The target is a CASTOR ACT domain-containing protein from Emiliania huxleyi.

Target sequence: MEVLHLRVRVLFLPHALVPRHLHALLRILFFSRPVGERFCQCSVAVDGVSLIGSSDELECLLAREGVLVDPNEWAVVRVCEGQSGFESVGVIERITGPLAAAAVPVLYVTTFADDFVLIPASRVADATACLGAASWRSL

Starting nanobody, numbered sequentially along the chain: QVQLQESGGGLVQAGGSLRLSCAVSGIDSIIDYYYWYRQAPGKQRELVAIIDDDGTTYYADSAKGRFTISRDNTKNTVYLQMDNLKPEDTAVYYCNAELDDDNYWGQGTQVTVSS

A model of the two together, with the target as the first chain:
Amino acid sequence: MEVLHLRVRVLFLPHALVPRHLHALLRILFFSRPVGERFCQCSVAVDGVSLIGSSDELECLLAREGVLVDPNEWAVVRVCEGQSGFESVGVIERITGPLAAAAVPVLYVTTFADDFVLIPASRVADATACLGAASWRSL
Amino acid sequence: QVQLQESGGGLVQAGGSLRLSCAVSGIDSIIDYYYWYRQAPGKQRELVAIIDDDGTTYYADSAKGRFTISRDNTKNTVYLQMDNLKPEDTAVYYCNAELDDDNYWGQGTQVTVSS
């Protein structure tokens, strides 16, 4: 597991506001040219759009009317379990179980290539400790 | 001169209903978005509901299934029907009207729900 050198925010754009902010969404998702590490996620559901990205990327949305912003700043941890494809089992429980026992809130994000765990920036030391050598390396 | 006038607040017992209204004057265009917000004492203002010019709605989780936002464009008025009211709904309710990226706020109307 690897802690990335970036911080992200989480916001929710109610679906009624999507047309008003479509240009901002497109710019954030497809026309950003970040230097270094990046994590950006867009999830579309019936009620609206959840968007995760750095404060710089999300700047145009963070103070807009009707946009809901999670107050936390989040650290991004890449999960490397030595798995191949979608056949691995128990990975989520092995990561989130210890964090839940330590009362560390998490957001778990699965993508085609990698899994990511988002941890409140203020809790990274606690999370690193409870996920110690057993989690950061294969058994 | 754009003005927003809220009405329909008041005191109601738990389980009761209220209908808030917000009439917009000084604009003869269709409002792009109406918002209802509320603010309880000592808390941050929170979004309650949104309605766009096509009638598409959004509700905060605390409002879903109990509150209904609607609009009447011929009167430039937005409504919030509040049913099954609970003491935690006690707050000052604010309307916001948005046109061309400008937001206009009402003065607020008090809703008090007694147990």

All structures and binding outcomes here are computational predictions, and none has been measured.

## Thr57 to Ile

The binder's Thr57, in CDR2, hydrogen bonds through its backbone to the target's His15. Does a swap to Ile matter when the contact belongs to the backbone?

The mutant is predicted to bind better and becomes the working design. The backbone bond stays, while the binder's Tyr35 gains a hydrogen bond to the backbone of target Glu65, its Tyr37 settles against that glutamate, and its Ile50 meets target Ala16. Since the new contacts all lie elsewhere, the benefit is probably indirect.

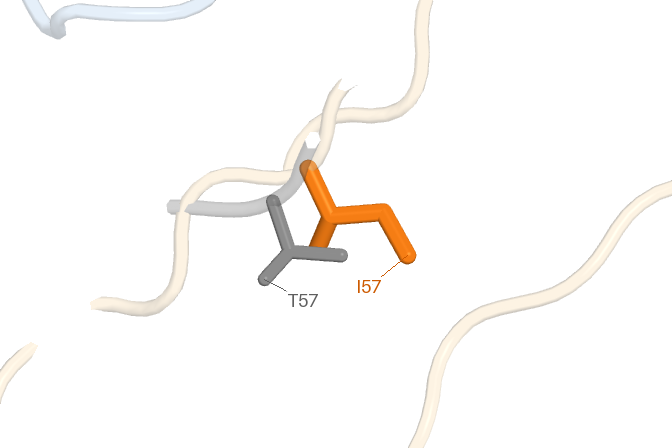
Thr57 to Ile, with the old side chain gray and the new one orange; target residues, blue in close-ups, are too distant to appear here. Dashes in these pictures mark polar contacts in a single prediction; the text counts only contacts that most of the models share.

## Tyr33 to Asp

In CDR1, the binder's Tyr33 lies against Leu17 and Arg20 on a target helix. Would Asp, opposite in charge to the arginine, serve better?

The swap is predicted to be very damaging, and no reliable binding pose emerges. A short, charged side chain probably covers the leucine poorly and is costly to shield from water.

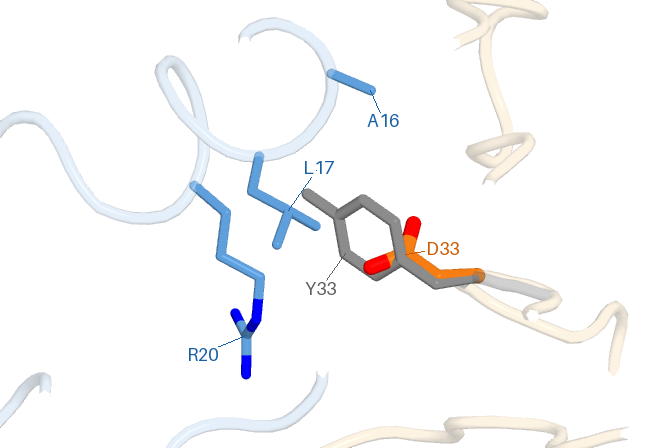
Tyr33 to Asp, overlaid on the earlier pose beside target Ala16, Leu17 and Arg20.

## Tyr33 to Trp

What if the binder's Tyr33 becomes Trp, offering a larger ring to target Leu17 and Arg20?

The modelled interface deteriorates sharply, leaving the nanobody's placement uncertain. Being aromatic is evidently not enough, and the double ring may be too bulky here.

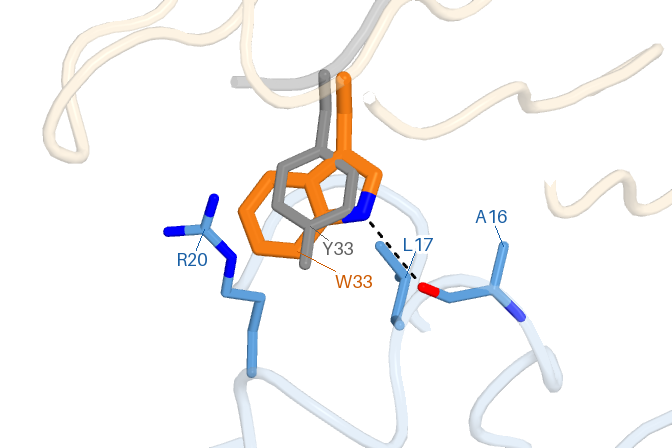
Tyr33 to Trp, with target Ala16, Leu17 and Arg20.

## Thr56 to Ile

The binder's Thr56, in CDR2, rests on target Ala16. How does Ile, similarly branched but nonpolar, fare in its place?

It brings a predicted gain and joins Ile57 in the working design. Ile56 still touches the alanine, whose methyl group plausibly prefers a hydrocarbon neighbor. Target Arg20 also changes partners, losing salt bridges to the binder's Glu98 and Asp101 while gaining one to Asp53 and a contact with Asp32.

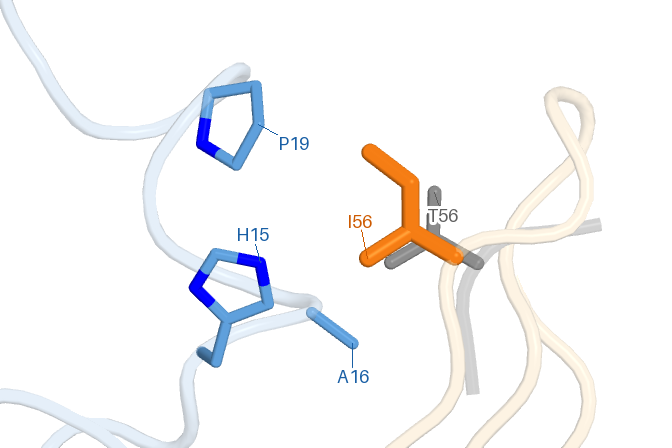
Thr56 to Ile, with target His15, Ala16 and Pro19.

## Tyr33 to Phe, Gly55 to Glu and Ile56 to Thr

This mutant removes the hydroxyl from the binder's Tyr33, which touches target Leu17 and Arg20. In CDR2, it puts Glu at Gly55, which has no lasting target contact, and returns Ile56 to Thr beside target Ala16. What is the net effect?

It is predicted to bind worse. Phe33 and Thr56 keep their predecessors' partners, and Glu55 finds no steady one. The binder loses Tyr35's hydrogen bond and Ile50's contact with target Ala16, and its Asp101 replaces Asp53 in pairing with target Arg20. Undoing the favorable Ile56 probably contributes, though the three effects cannot be separated.

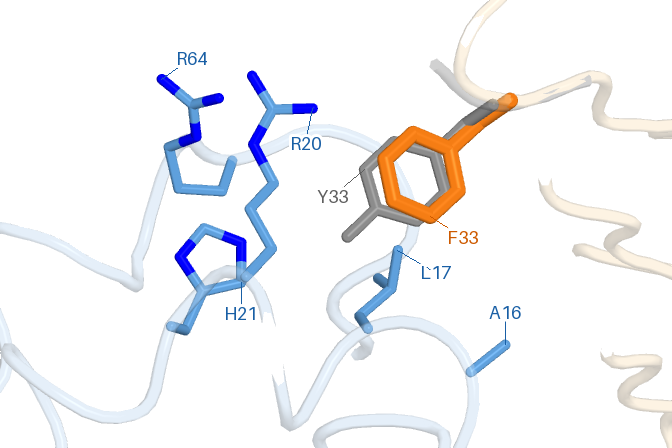
Tyr33 to Phe, with target residues including Leu17, Arg20 and Arg64.

## Tyr33 to Phe, Ile50 to Leu and Asn96 to Pro

The binder's Tyr33 meets target Leu17 and Arg20, its Ile50 in CDR2 covers target Pro14, Ala16 and Leu17, and its Asn96 in CDR3 grazes target Glu65. What happens when they become Phe, Leu and Pro, respectively?

The predicted loss is large, with no convincing complex. Proline may distort the backbone at the base of CDR3, or leucine's different branching may spoil the fit, but no single swap can be blamed.

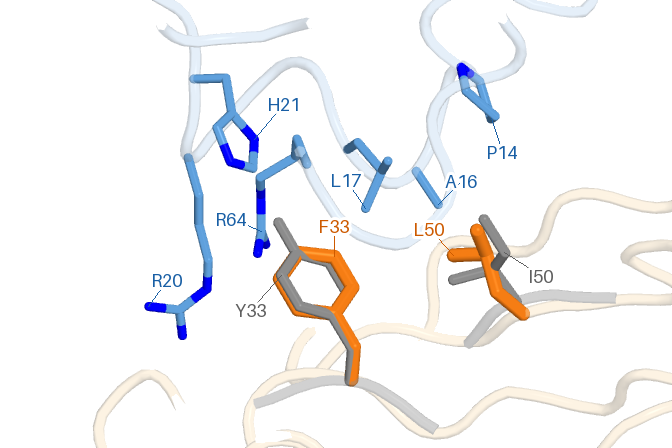
Tyr33 to Phe and Ile50 to Leu, overlaid on the earlier pose near target Pro14, Ala16, Leu17 and Arg20.

## Tyr33 to Asn

Can Asn, small and polar but uncharged, stand in for the binder's Tyr33 against target Leu17 and Arg20?

This swap is expected to hurt, though less than Asp or Trp. Asn33 only brushes the two target residues, which suggests that the position needs some nonpolar surface to press against them.

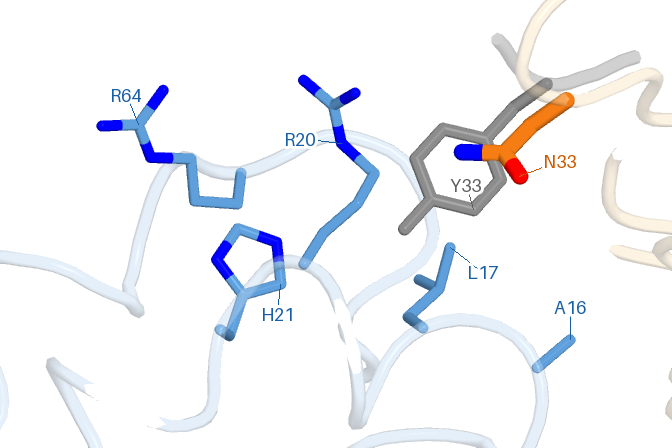
Tyr33 to Asn, with target residues including Leu17, Arg20 and His21.

## Tyr58 to Leu

The binder's Tyr58, in CDR2, sits against target Phe12, Pro14 and Asp47. How does this patch take to Leu, which is hydrophobic but has no ring?

The mutant is predicted to bind far worse and cannot be placed with confidence. Flat aromatic faces often pair well with phenylalanine and proline, and leucine probably lacks the shape and reach to do the same.

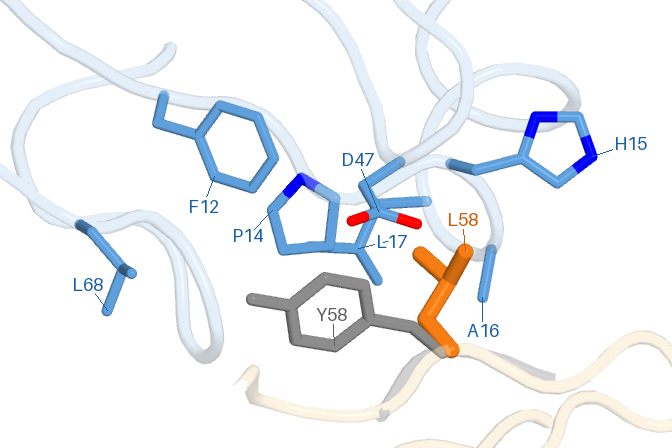
Tyr58 to Leu, overlaid on the earlier pose near target Phe12, Pro14, Asp47 and Leu68.

## Asn96 to Gly

The binder's Asn96 makes only glancing contact with target Glu65. What follows if a swap to Gly removes its side chain?

A large predicted loss follows, and the pose becomes uncertain. So slight a contact does not explain this. The asparagine may support the shape of CDR3, which flexible glycine could loosen.

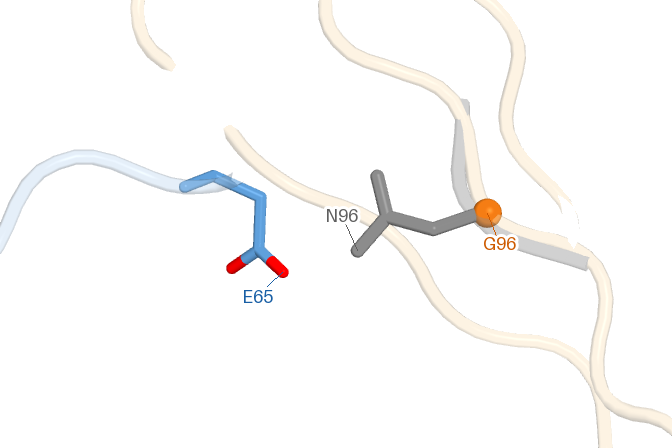
Asn96 to Gly, overlaid on the earlier pose beside target Glu65.

## Tyr33 to Phe, Tyr35 to Trp and Asn96 to Tyr

In CDR1, the binder's Tyr35 touches target Leu17, Glu65 and Gly66 and hydrogen bonds to the Glu65 backbone. It becomes Trp, while Tyr33, by target Leu17 and Arg20, becomes Phe, and Asn96, near target Glu65, becomes Tyr. Do these rings suit the site?

Together they are predicted to be highly damaging, and no dependable pose remains. Crowding around the glutamate or loss of Tyr35's hydroxyl could be responsible, but this mutant isolates neither.

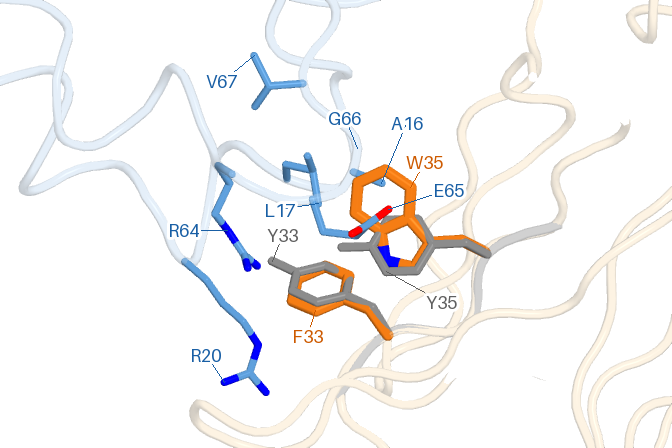
Tyr35 to Trp and Tyr33 to Phe, overlaid on the earlier pose near target Leu17, Arg20, Glu65 and Gly66.

## Asn96 to Tyr

What does Tyr do on its own in place of the binder's Asn96, at the edge of target Glu65?

The modelled interface deteriorates badly, again without a credible pose. Since both removing and enlarging the side chain bring predicted losses, asparagine's size and polarity seem to matter, perhaps within the nanobody itself.

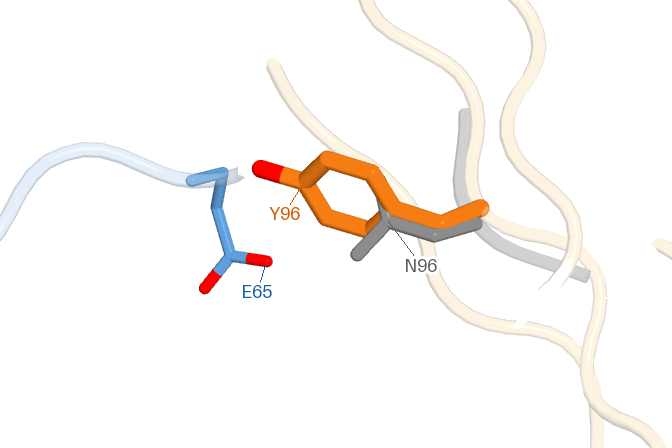
Asn96 to Tyr, with target Glu65.

## Ile57 to Lys

In the working design, the binder's Ile57 just skims target Ala16. Is a long, positively charged Lys welcome there?

The mutant is predicted to bind worse. Lys57 makes the backbone hydrogen bond to target His15, but the salt bridge between binder Asp53 and target Arg20 disappears. The effect may be indirect, and the contacts leave its cause unclear.

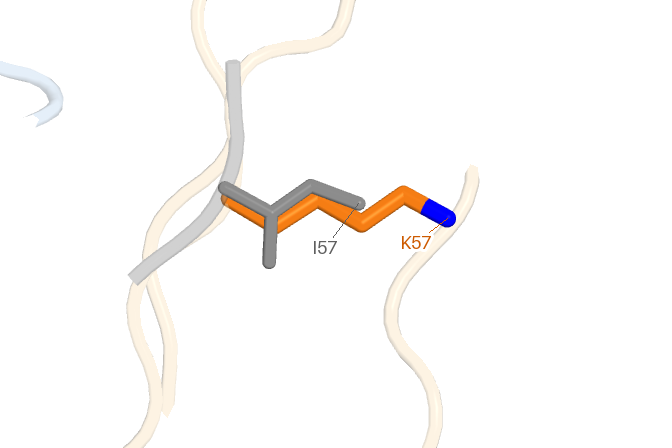
Ile57 to Lys, with no target residue near enough to draw.

## Ile56 to Arg

The binder's Ile56 leans on target Ala16. What comes of giving this position the longer reach of Arg?

It is expected to hurt considerably, even though Arg56 keeps the alanine contact and adds target Pro19. The contacts alone do not account for that, but a charged group may be poorly accommodated beside these nonpolar residues.

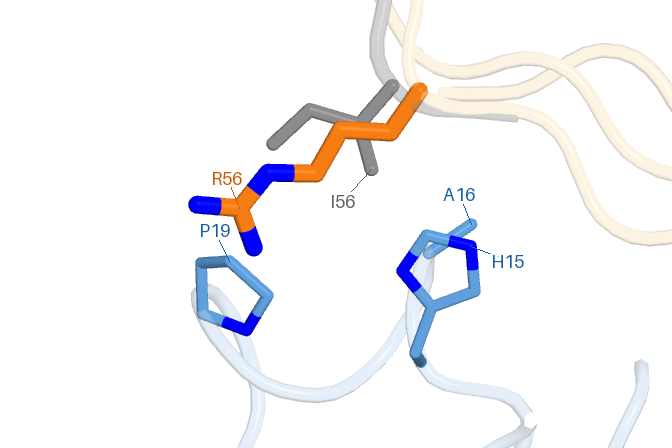
Ile56 to Arg, with target His15, Ala16 and Pro19.

## Tyr33 to Val, Ile57 to Thr and Tyr58 to Trp

The binder's Tyr33, against target Leu17 and Arg20, shrinks to Val. Its Ile57, scarcely touching target Ala16, returns to Thr, and its Tyr58, on target Phe12, Pro14 and Asp47, grows to Trp. How does the combination fare?

It is predicted to be advantageous, and all three swaps enter the working design. Val33 keeps both partners, and Thr57 bonds through its backbone to target His15. Trp58 retains target Phe12 and Pro14 and trades Asp47 for His15 and Leu68. The binder's Glu98 takes over from Asp53 in pairing with target Arg20, and its Asp101 closes against target Arg64.

The broader ring plausibly covers its patch more fully while valine supplies enough nonpolar surface, but no swap can be credited alone.

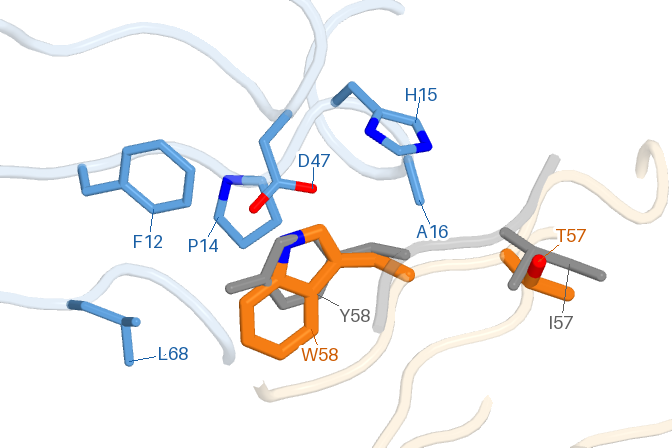
Tyr58 to Trp and Ile57 to Thr, with target residues including Phe12, Pro14, His15 and Leu68.

## Tyr35 to Asn

The binder's Tyr35 spans target Leu17, Glu65 and Gly66 and bonds to the Glu65 backbone. Can Asn, also a hydrogen bond donor, do that job?

The predicted loss is severe, with no trustworthy pose. Asparagine is probably too short to reach the target backbone or fill the space the ring leaves.

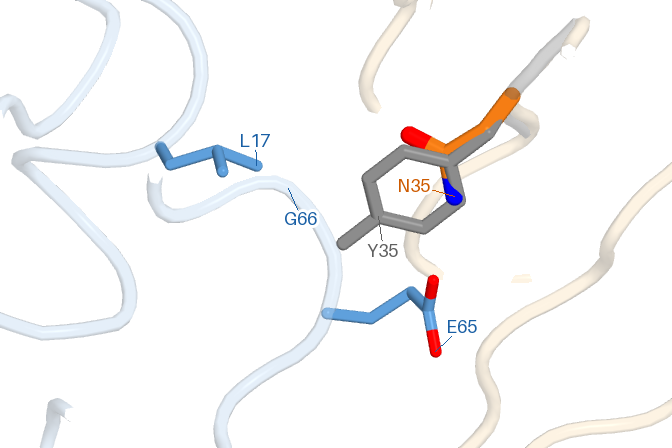
Tyr35 to Asn, overlaid on the earlier pose beside target Leu17, Glu65 and Gly66.

## Asp32 to His, Val33 to Trp and Asn96 to Arg

In CDR1, the binder's Asp32 forms a salt bridge with target Arg20, and its Val33 touches that arginine and target Leu17. Its Asn96 now rests against target Glu65. What do His, Trp and Arg, respectively, bring to these positions?

This mutant is predicted to bind far worse, and no clear binding arrangement emerges. It removes an acidic partner of the arginine and adds bulk at two positions where large side chains already bring predicted losses, so any of the swaps could contribute.

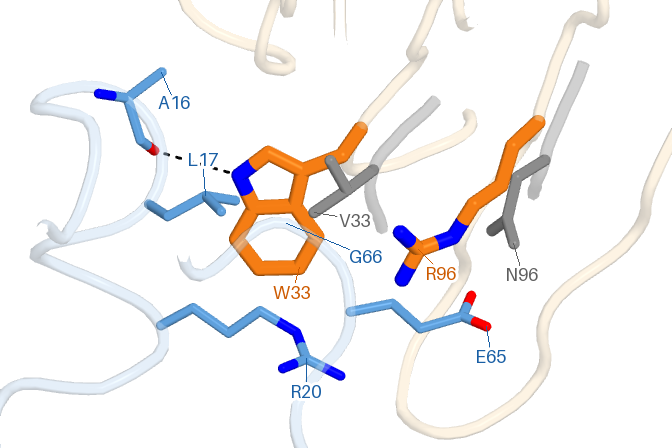
Val33 to Trp and Asn96 to Arg, with target residues including Leu17, Arg20 and Glu65.

## What the target asks of a binder

The best design differs from the start by Tyr33 to Val, Thr56 to Ile and Tyr58 to Trp. It is predicted to bind far better than the starting nanobody, with moderate confidence in the modelled interface.

Final sequence: QVQLQESGGGLVQAGGSLRLSCAVSGIDSIIDVYYWYRQAPGKQRELVAIIDDDGITWYADSAKGRFTISRDNTKNTVYLQMDNLKPEDTAVYYCNAELDDDNYWGQGTQVTVSS

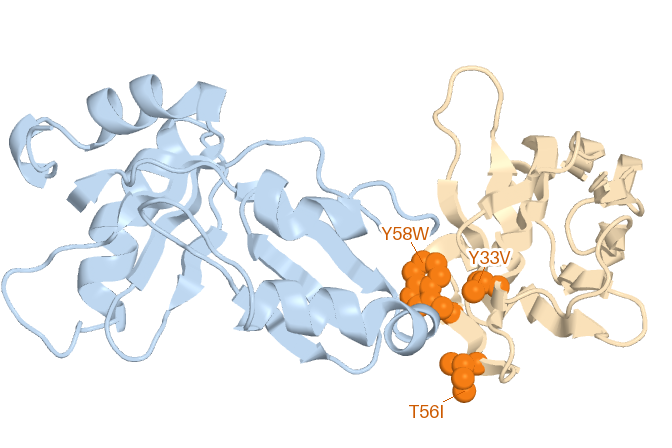
The final complex, with the target pale blue, the binder pale orange and the side chains that differ from the start as orange spheres.

The predictions favor nonpolar coverage of the target's Phe12, Pro14, Ala16 and Leu17. On the binder, that means an aromatic ring at 58, Ile at 56 alongside the retained Ile50, and a side chain at 33 with nonpolar surface but less bulk than Trp. Val33 and Trp58 are supported only as part of a combination with Thr57, which holds the target through its backbone.

At the target loop around Glu65 and Gly66, the favored designs keep the binder's hydrogen-bonding Tyr35 and Tyr37, along with Leu47 and Asn96. In the best model, the binder's acidic Asp32, Glu98 and Asp101 meet the basic patch of target Arg20 and Arg64, and its Lys64 pairs with target Asp47, though none of these charges is tested alone.

The predictions argue against Asp, Asn or Trp at binder position 33, Asn at 35, Leu at 58, and positive charges at 56 or 57. They also favor leaving Asn96 in place, however modest its contact looks.